# Minibinder mutations against a PadR family regulator

The target is a PadR family transcriptional regulator from Eubacteriales.

Target sequence: MANPKYGRHLPAFILLFLTKGSTYGSALLNRMKEEMPYNFSDGPAVYRALNELEKEEAVIAQWDTSAKGAAKKCYTITDKGMMMLTEFRKELDQLKKNMEYFLSEFDKIEDREENQ

Starting binder sequence: SNYVTISKKEKKEVAKLKGEDRVNLIMKIFSNKGVIKNLSKKAKRELRNVLRKVVKSKDPGDAQYYADQLADLPEYKGALQIVNQVIQYLYGQ

This is the structural model for those sequences.
């Protein structure tokens, strides 16, 4: 599962949003755009990731046959998806620590330049 | 239900074509089976627009993304049903 804009973490965000409730892909896209501080995903990438998560049984998809609207696939996170999300949590925690180190070291450069 | 059966011969003929020619053949097949005539002019136009993107897709996720761009209105329900059948035909399980 890879999307260059999110790298290896797009599936983690998809799973995270699905813990808030089952929904279909277009609604998921809109929530990601509204709630994430920086959302670099495009629609096709999210849908490709959903397809891969379904193949891995991390989500299930069922057709929601509303009486008034067109049928759409509704996605629900599974127990396996929750386990995968827990592993992603560990990976993201490690990445966060490295990012904090980078930003701290970068700020020291600016401090040295300003004290000249 | 507006589901139709696509024969092995029809699948073969569709697979030989690309782009607009493939879209036109898909439209002809579904029209001959009687399901397109119930669509409004606007719904037929949107069906063609979505099918152009679906036939270019290399992945069922991409194709489903384009299908879901059809507005959630009763007028487009028939068009979406046709697009979803085409996706099943192209990517079948």
């Amino acid at each position: 599962m890879a999307n260059p804009k999110y790298g290896r973490h797009l599936p983690a965000f998809i799973l995270l949003f699905l813990t808030k409730g089952s929904t279909y892909g277009s609604a998921l896209l809109n929530r990601m755009k509204e709630e994430m501080p920086y959302n670099f995903s495009d629609g096709p990438a999210v849908y490709r990731a959903l397809n891969e998560l379904e193949k891995e049984e991390a989500v299930i998809a069922q057709w929601d046959t509303s009486a008034k609207g067109a049928a759409k696939k509704c996605y629900t996170i599974t127990d396996k998806g929750m386990m995968m999300l827990t592993e992603f949590r560990k990976e993201l925690d490690q990445l966060k620590k490295n990012m904090e180190y980078f930003l701290s070291e970068f700020d020291k450069i600016e401090d040295r330049e300003e004290n000249q | 239900s507006n589901y139709v059966t696509i024969s092995k011969k029809e699948k073969k003929e569709v697979a030989k074509l690309k782009g607009e020619d493939r879209v036109n053949l898909i439209m002809k097949i579904f029209s001959n089976k009687g399901v397109i005539k119930n669509l409004s002019k606007k719904a037929k136009r949107e069906l063609r627009n979505v099918l152009r993107k679906v036939v270019k897709s290399k992945d069922p996720g991409d194709a489903q993304y384009y299908a879901d761009q059809l507005a959630d209105l009763p007028e487009y329900k028939g068009a979406l049903q046709i697009v979803n059948q085409v996706i099943q035909y192209l990517y079948g399980q």

All structures and outcomes here come from computation, and none is an experimental measurement.

## D to Y at position 62

Binder D62, in helix 4, rests against target R48 and forms a salt bridge with it. What does tyrosine do here?

Prediction: The variant scores below the starting design, which remains the running best. No reliable bound arrangement emerges, probably because a neutral ring cannot replace the charge pair.

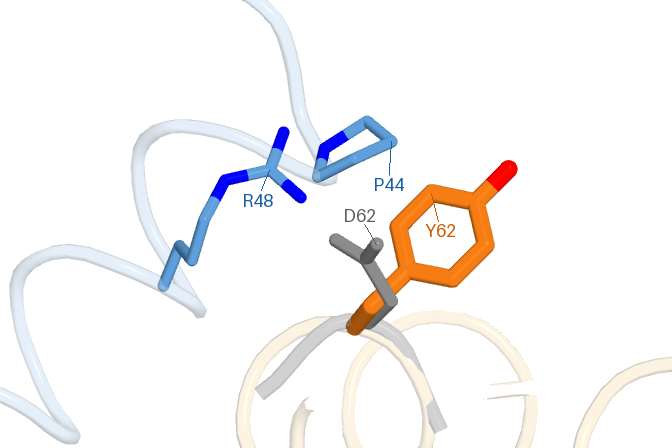
D (gray) to Y (orange) at position 62, with target P44 and R48 in blue. Each close-up shows one of several predicted models, with close polar atoms joined by dashes; the discussion ignores those that don't recur across predictions.

## A to R at position 67 and Q to L at position 88

Neither binder A67, in helix 4, nor Q88, in helix 5, consistently touches the target. Does changing them matter?

Prediction: Predicted binding is stronger, and both mutations carry forward. R67 hydrogen-bonds to the backbone of target A71, while L88 makes no lasting contact. Arginine's reach is a plausible explanation, though neither mutation is tested alone.

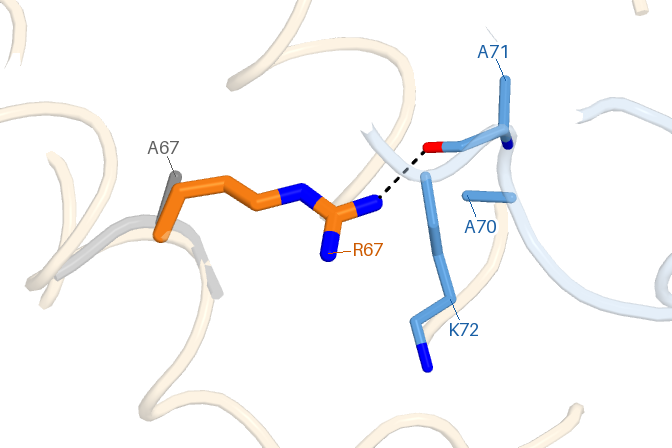
A to R at position 67, with target A70, A71 and K72.

## R to K at position 67

Binder R67 donates a hydrogen bond to the backbone of target A71. How does lysine compare?

Prediction: It scores far below the running best, and the binder's placement becomes uncertain. Positive charge alone seems insufficient; arginine's longer, forked side chain may be needed to reach that backbone.

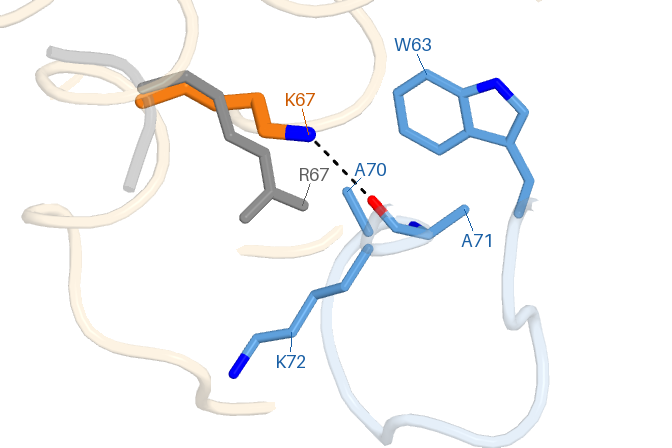
R to K at position 67, with target W63, A70, A71 and K72.

## P to I at position 60 and Q to R at position 64

In helix 4, binder P60 touches target N51, and binder Q64 touches target Y47 and K73. What follows from replacing both?

Prediction: Predicted binding is much weaker, with no dependable complex. Arginine might repel target K73, or losing proline might alter the helix's start; the effects cannot be separated.

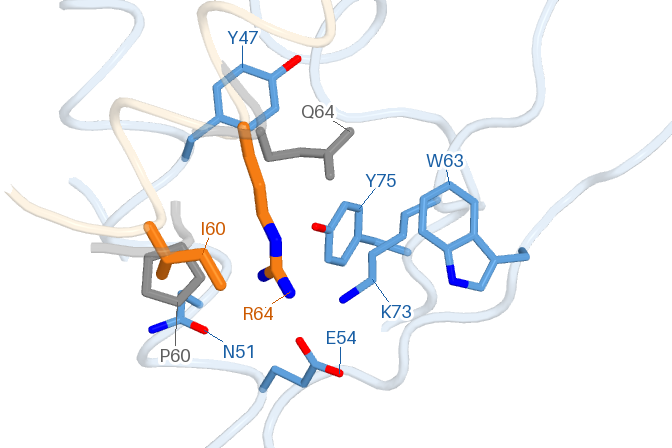
P to I at position 60 and Q to R at position 64, with target Y47, N51 and K73.

## Y to I at position 65

Binder Y65, in helix 4, lies against target G43, P44 and Y47. How does another hydrophobic residue fare?

Prediction: Isoleucine falls far below the running best and finds no clear binding position. Its short, branched side chain probably cannot cover the surface that the ring does.

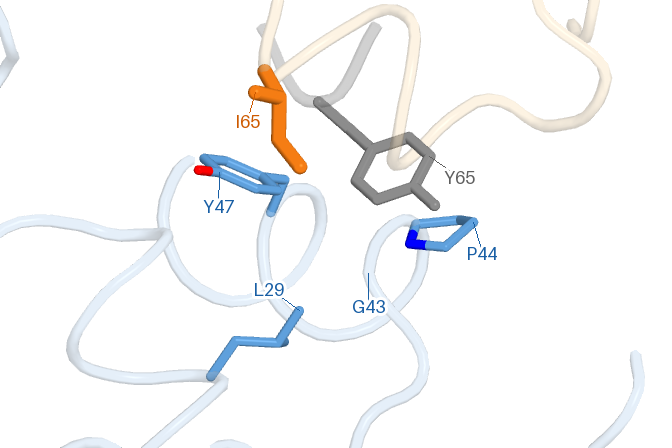
Y to I at position 65, with target L29, G43, P44 and Y47.

## G to L at position 61 and K to Q at position 77

Binder G61, in helix 4, grazes target Y47, R48 and N51. Binder K77, in helix 5, meets target G69 and A70. What happens when both change?

Prediction: Modelled binding weakens sharply, leaving the docking unresolved. Leucine may crowd a space that suits glycine, but losing the lysine could also matter.

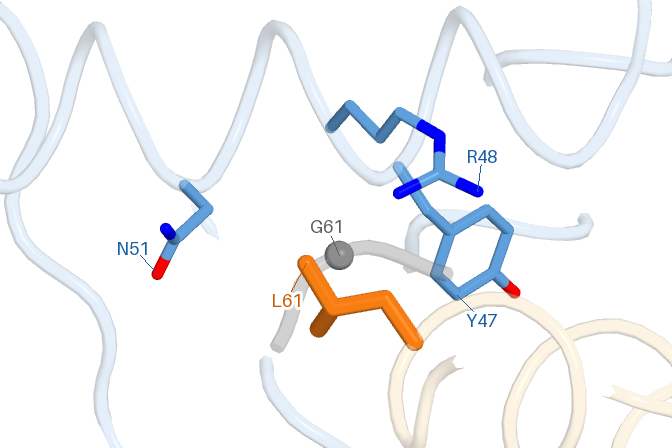
G to L at position 61, with target Y47, R48 and N51.

## N to L at position 84

Binder N84, in helix 5, contacts target W63 and hydrogen-bonds to the backbone of target A71. What does a nonpolar replacement do?

Prediction: This variant scores above the running best and replaces it. L84 still meets target W63, although the hydrogen bond goes and binder K77 loses contact with target A70. Hydrophobic packing against tryptophan likely outweighs those losses.

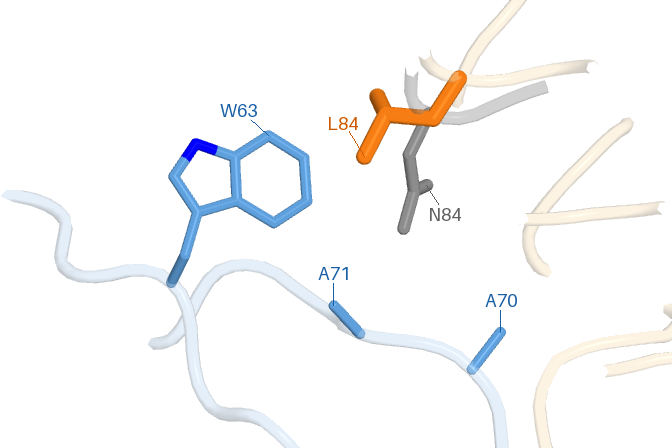
N to L at position 84, with target W63, A70 and A71.

## D to N at position 59 and D to F at position 68

Binder D59, in a loop, touches target R48. Binder D68, in helix 4, leans on target Y47 and hydrogen-bonds to it. What if both become neutral?

Prediction: Predicted binding is far weaker, and no convincing fit appears. Phenylalanine cannot keep the hydrogen bond, and asparagine lacks the charge to attract target R48; either could be responsible.

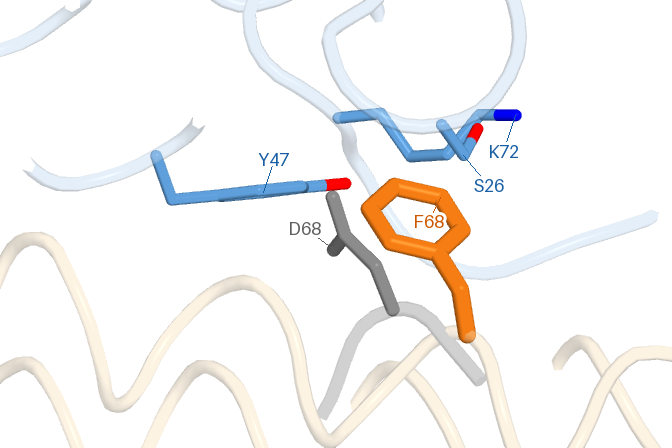
D to F at position 68, overlaid on the earlier design's pose, with target S26, Y47 and K72.

## D to L at position 68 and D to N at position 72

Binder D68 hydrogen-bonds to target Y47, while the binder's loop residue D72 forms a salt bridge with target K72. How does this pair of mutations score?

Prediction: It lands far below the running best, without a trustworthy complex. Losing the hydrogen bond, the salt bridge or both is the likely cause.

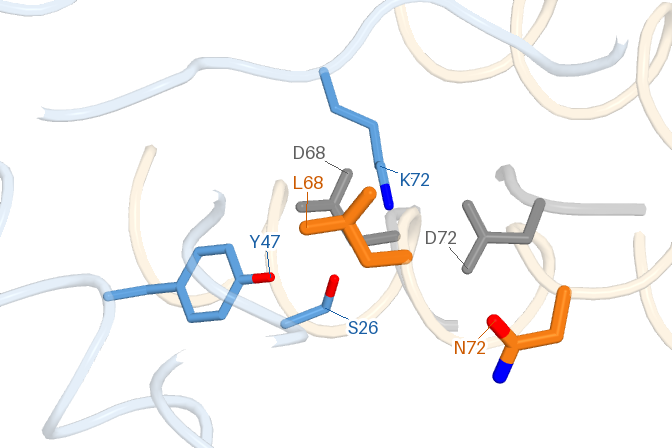
D to L at position 68 and D to N at position 72, overlaid on the earlier pose, with target S26, Y47 and K72.

## R to P at position 67

Binder R67 reaches from helix 4 to the backbone of target A71. What is proline's effect?

Prediction: Computed binding is much weaker, and the binder has no definite placement. Proline cannot donate the hydrogen bond and may also distort the helix.

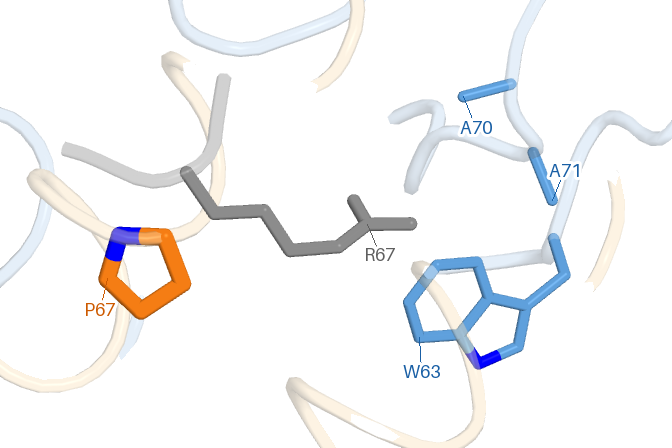
R to P at position 67, with target W63, A70 and A71.

## Y to V at position 66 and P to D at position 74

Binder Y66, in helix 4, only brushes target P44, as binder P74, in helix 5, does target K68. What comes of changing these marginal contacts?

Prediction: The variant scores far below the running best. V66 has no persistent contact, while D74 meets target K68 and hydrogen-bonds to the backbone of target G69. These contacts do not explain the drop.

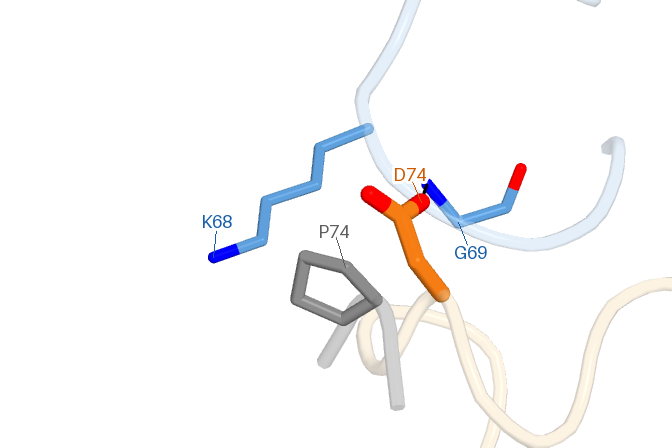
P to D at position 74, with target K68 and G69.

## D to W at position 62

Binder D62 now touches target P44 while pairing with target R48. How does tryptophan fare?

Prediction: Predicted binding is far weaker, with no settled orientation. As with tyrosine, exchanging an acid for a bulky ring probably costs the salt bridge.

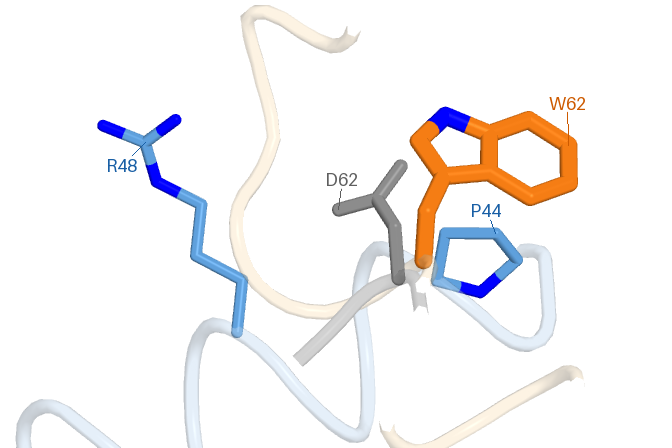
D to W at position 62, with target P44 and R48.

## Y to T at position 65

Binder Y65 now contacts target L29 as well as G43, P44 and Y47. What about threonine, which also carries a hydroxyl?

Prediction: It scores far below the running best and cannot be placed reliably. A hydroxyl on a small side chain appears to be no substitute for the ring.

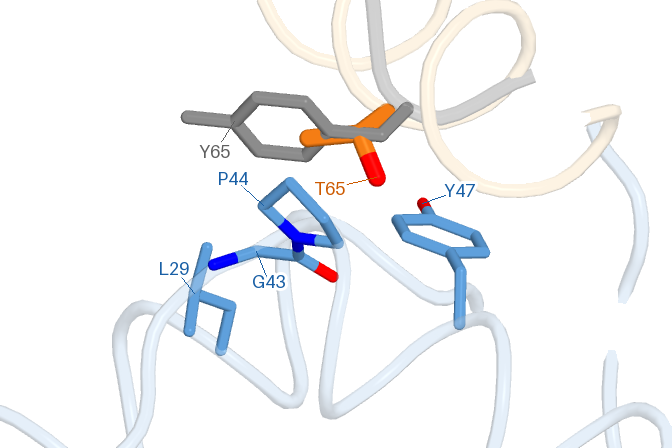
Y to T at position 65, with target L29, G43, P44 and Y47.

## Y to Q at position 65

Binder Y65 covers that same patch around target P44. How does the longer, flexible glutamine do?

Prediction: Modelled binding is much weaker than for the running best, and the complex is uncertain. Length without a broad aromatic face seems inadequate.

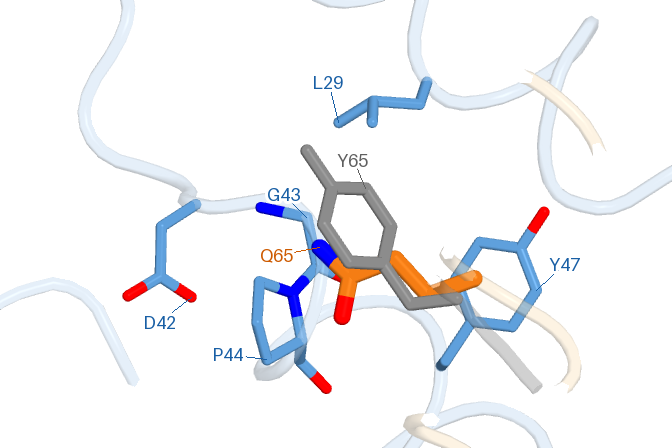
Y to Q at position 65, overlaid on the earlier pose, with target L29, G43, P44 and Y47.

## D to E at position 72 and L to A at position 84

Binder D72 pairs with target K72, and binder L84 sits against target W63. What if the first grows and the second shrinks?

Prediction: The variant scores below the running best. Both contacts persist, binder R67 gains contact with target W63, and binder K77 regains target A70. Alanine may bury less of the tryptophan, though glutamate's part is not isolated.

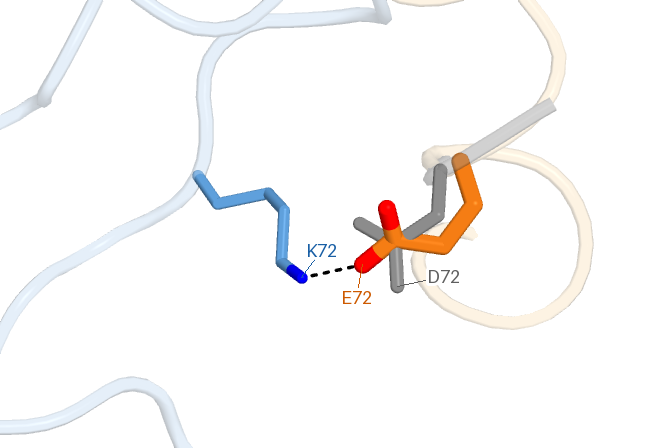
D to E at position 72, with target K72.

## Q to T at position 64 and Y to N at position 65

Binder Q64 and Y65 both touch target Y47, and Y65 also meets target L29, G43 and P44. What do smaller polar residues do?

Prediction: Predicted binding is far weaker, with no clear docking. Losing the ring would fit the other position 65 variants, but threonine may contribute.

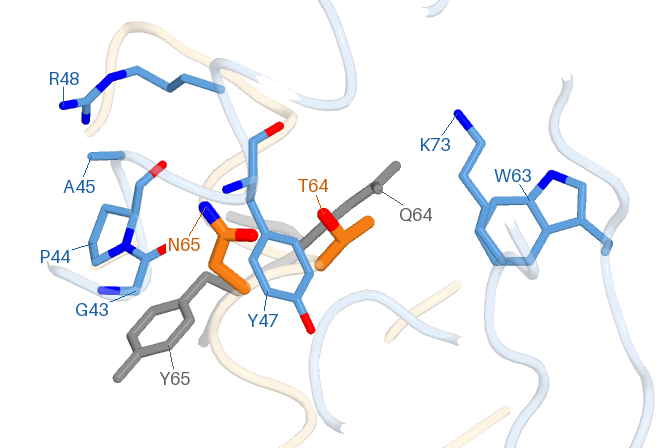
Q to T at position 64 and Y to N at position 65, overlaid on the earlier pose, with target G43, P44 and Y47.

## D to E at position 62

Binder D62 touches target P44 and forms a salt bridge with target R48. What does a longer acid change?

Prediction: This variant scores above the running best and is kept. E62 retains the salt bridge but leaves target P44, and binder D59 gains its own salt bridge to target R48. The extra length may let both acids engage the arginine.

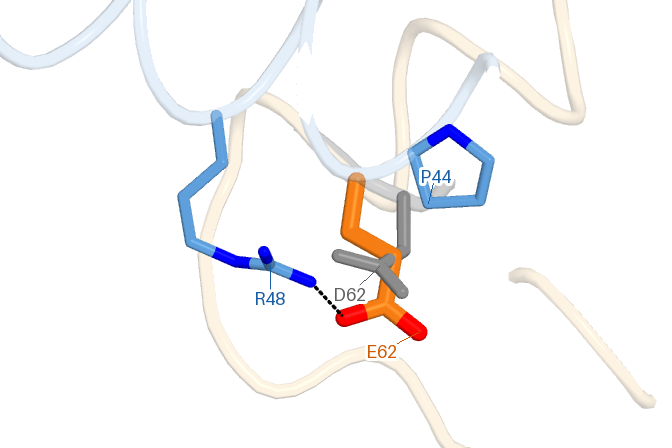
D to E at position 62, with target P44 and R48.

## The final design and what the target wants

The overall best scores far above the start. It carries D to E at position 62, A to R at position 67, N to L at position 84 and Q to L at position 88.

Final binder sequence: SNYVTISKKEKKEVAKLKGEDRVNLIMKIFSNKGVIKNLSKKAKRELRNVLRKVVKSKDPGEAQYYRDQLADLPEYKGALQIVLQVILYLYGQ

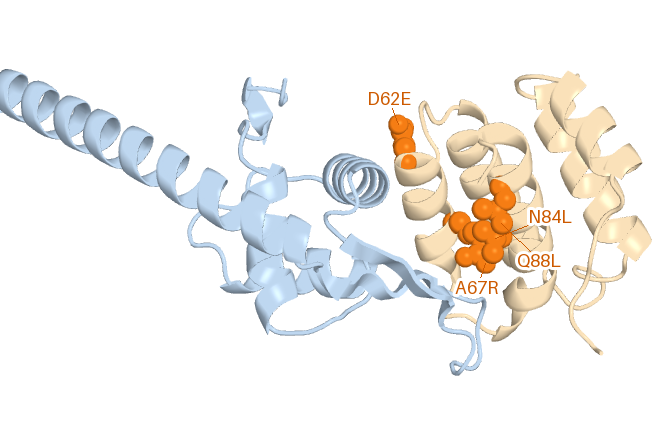
The final complex, with the target pale blue, the binder pale orange and side chains changed from the start as orange spheres.

The predictions favor an interface built on binder helix 4: glutamate at position 62 for target R48, tyrosine at 65 across target G43, P44 and Y47, and arginine at 67 for the backbone of target A71. In helix 5, they prefer hydrophobic leucine to asparagine at 84, against target W63.

Less directly, paired mutations support keeping the binder's acids at 59, 68 and 72, which face target R48, Y47 and K72 respectively, along with binder G61 and Q64. Binder P74, K77 and L80 line the target loop from K68 to A70, but their individual value is untested, as is that of binder L88.

The predictions disfavor aromatic residues at binder position 62, smaller nonaromatic residues at 65, and lysine or proline at 67.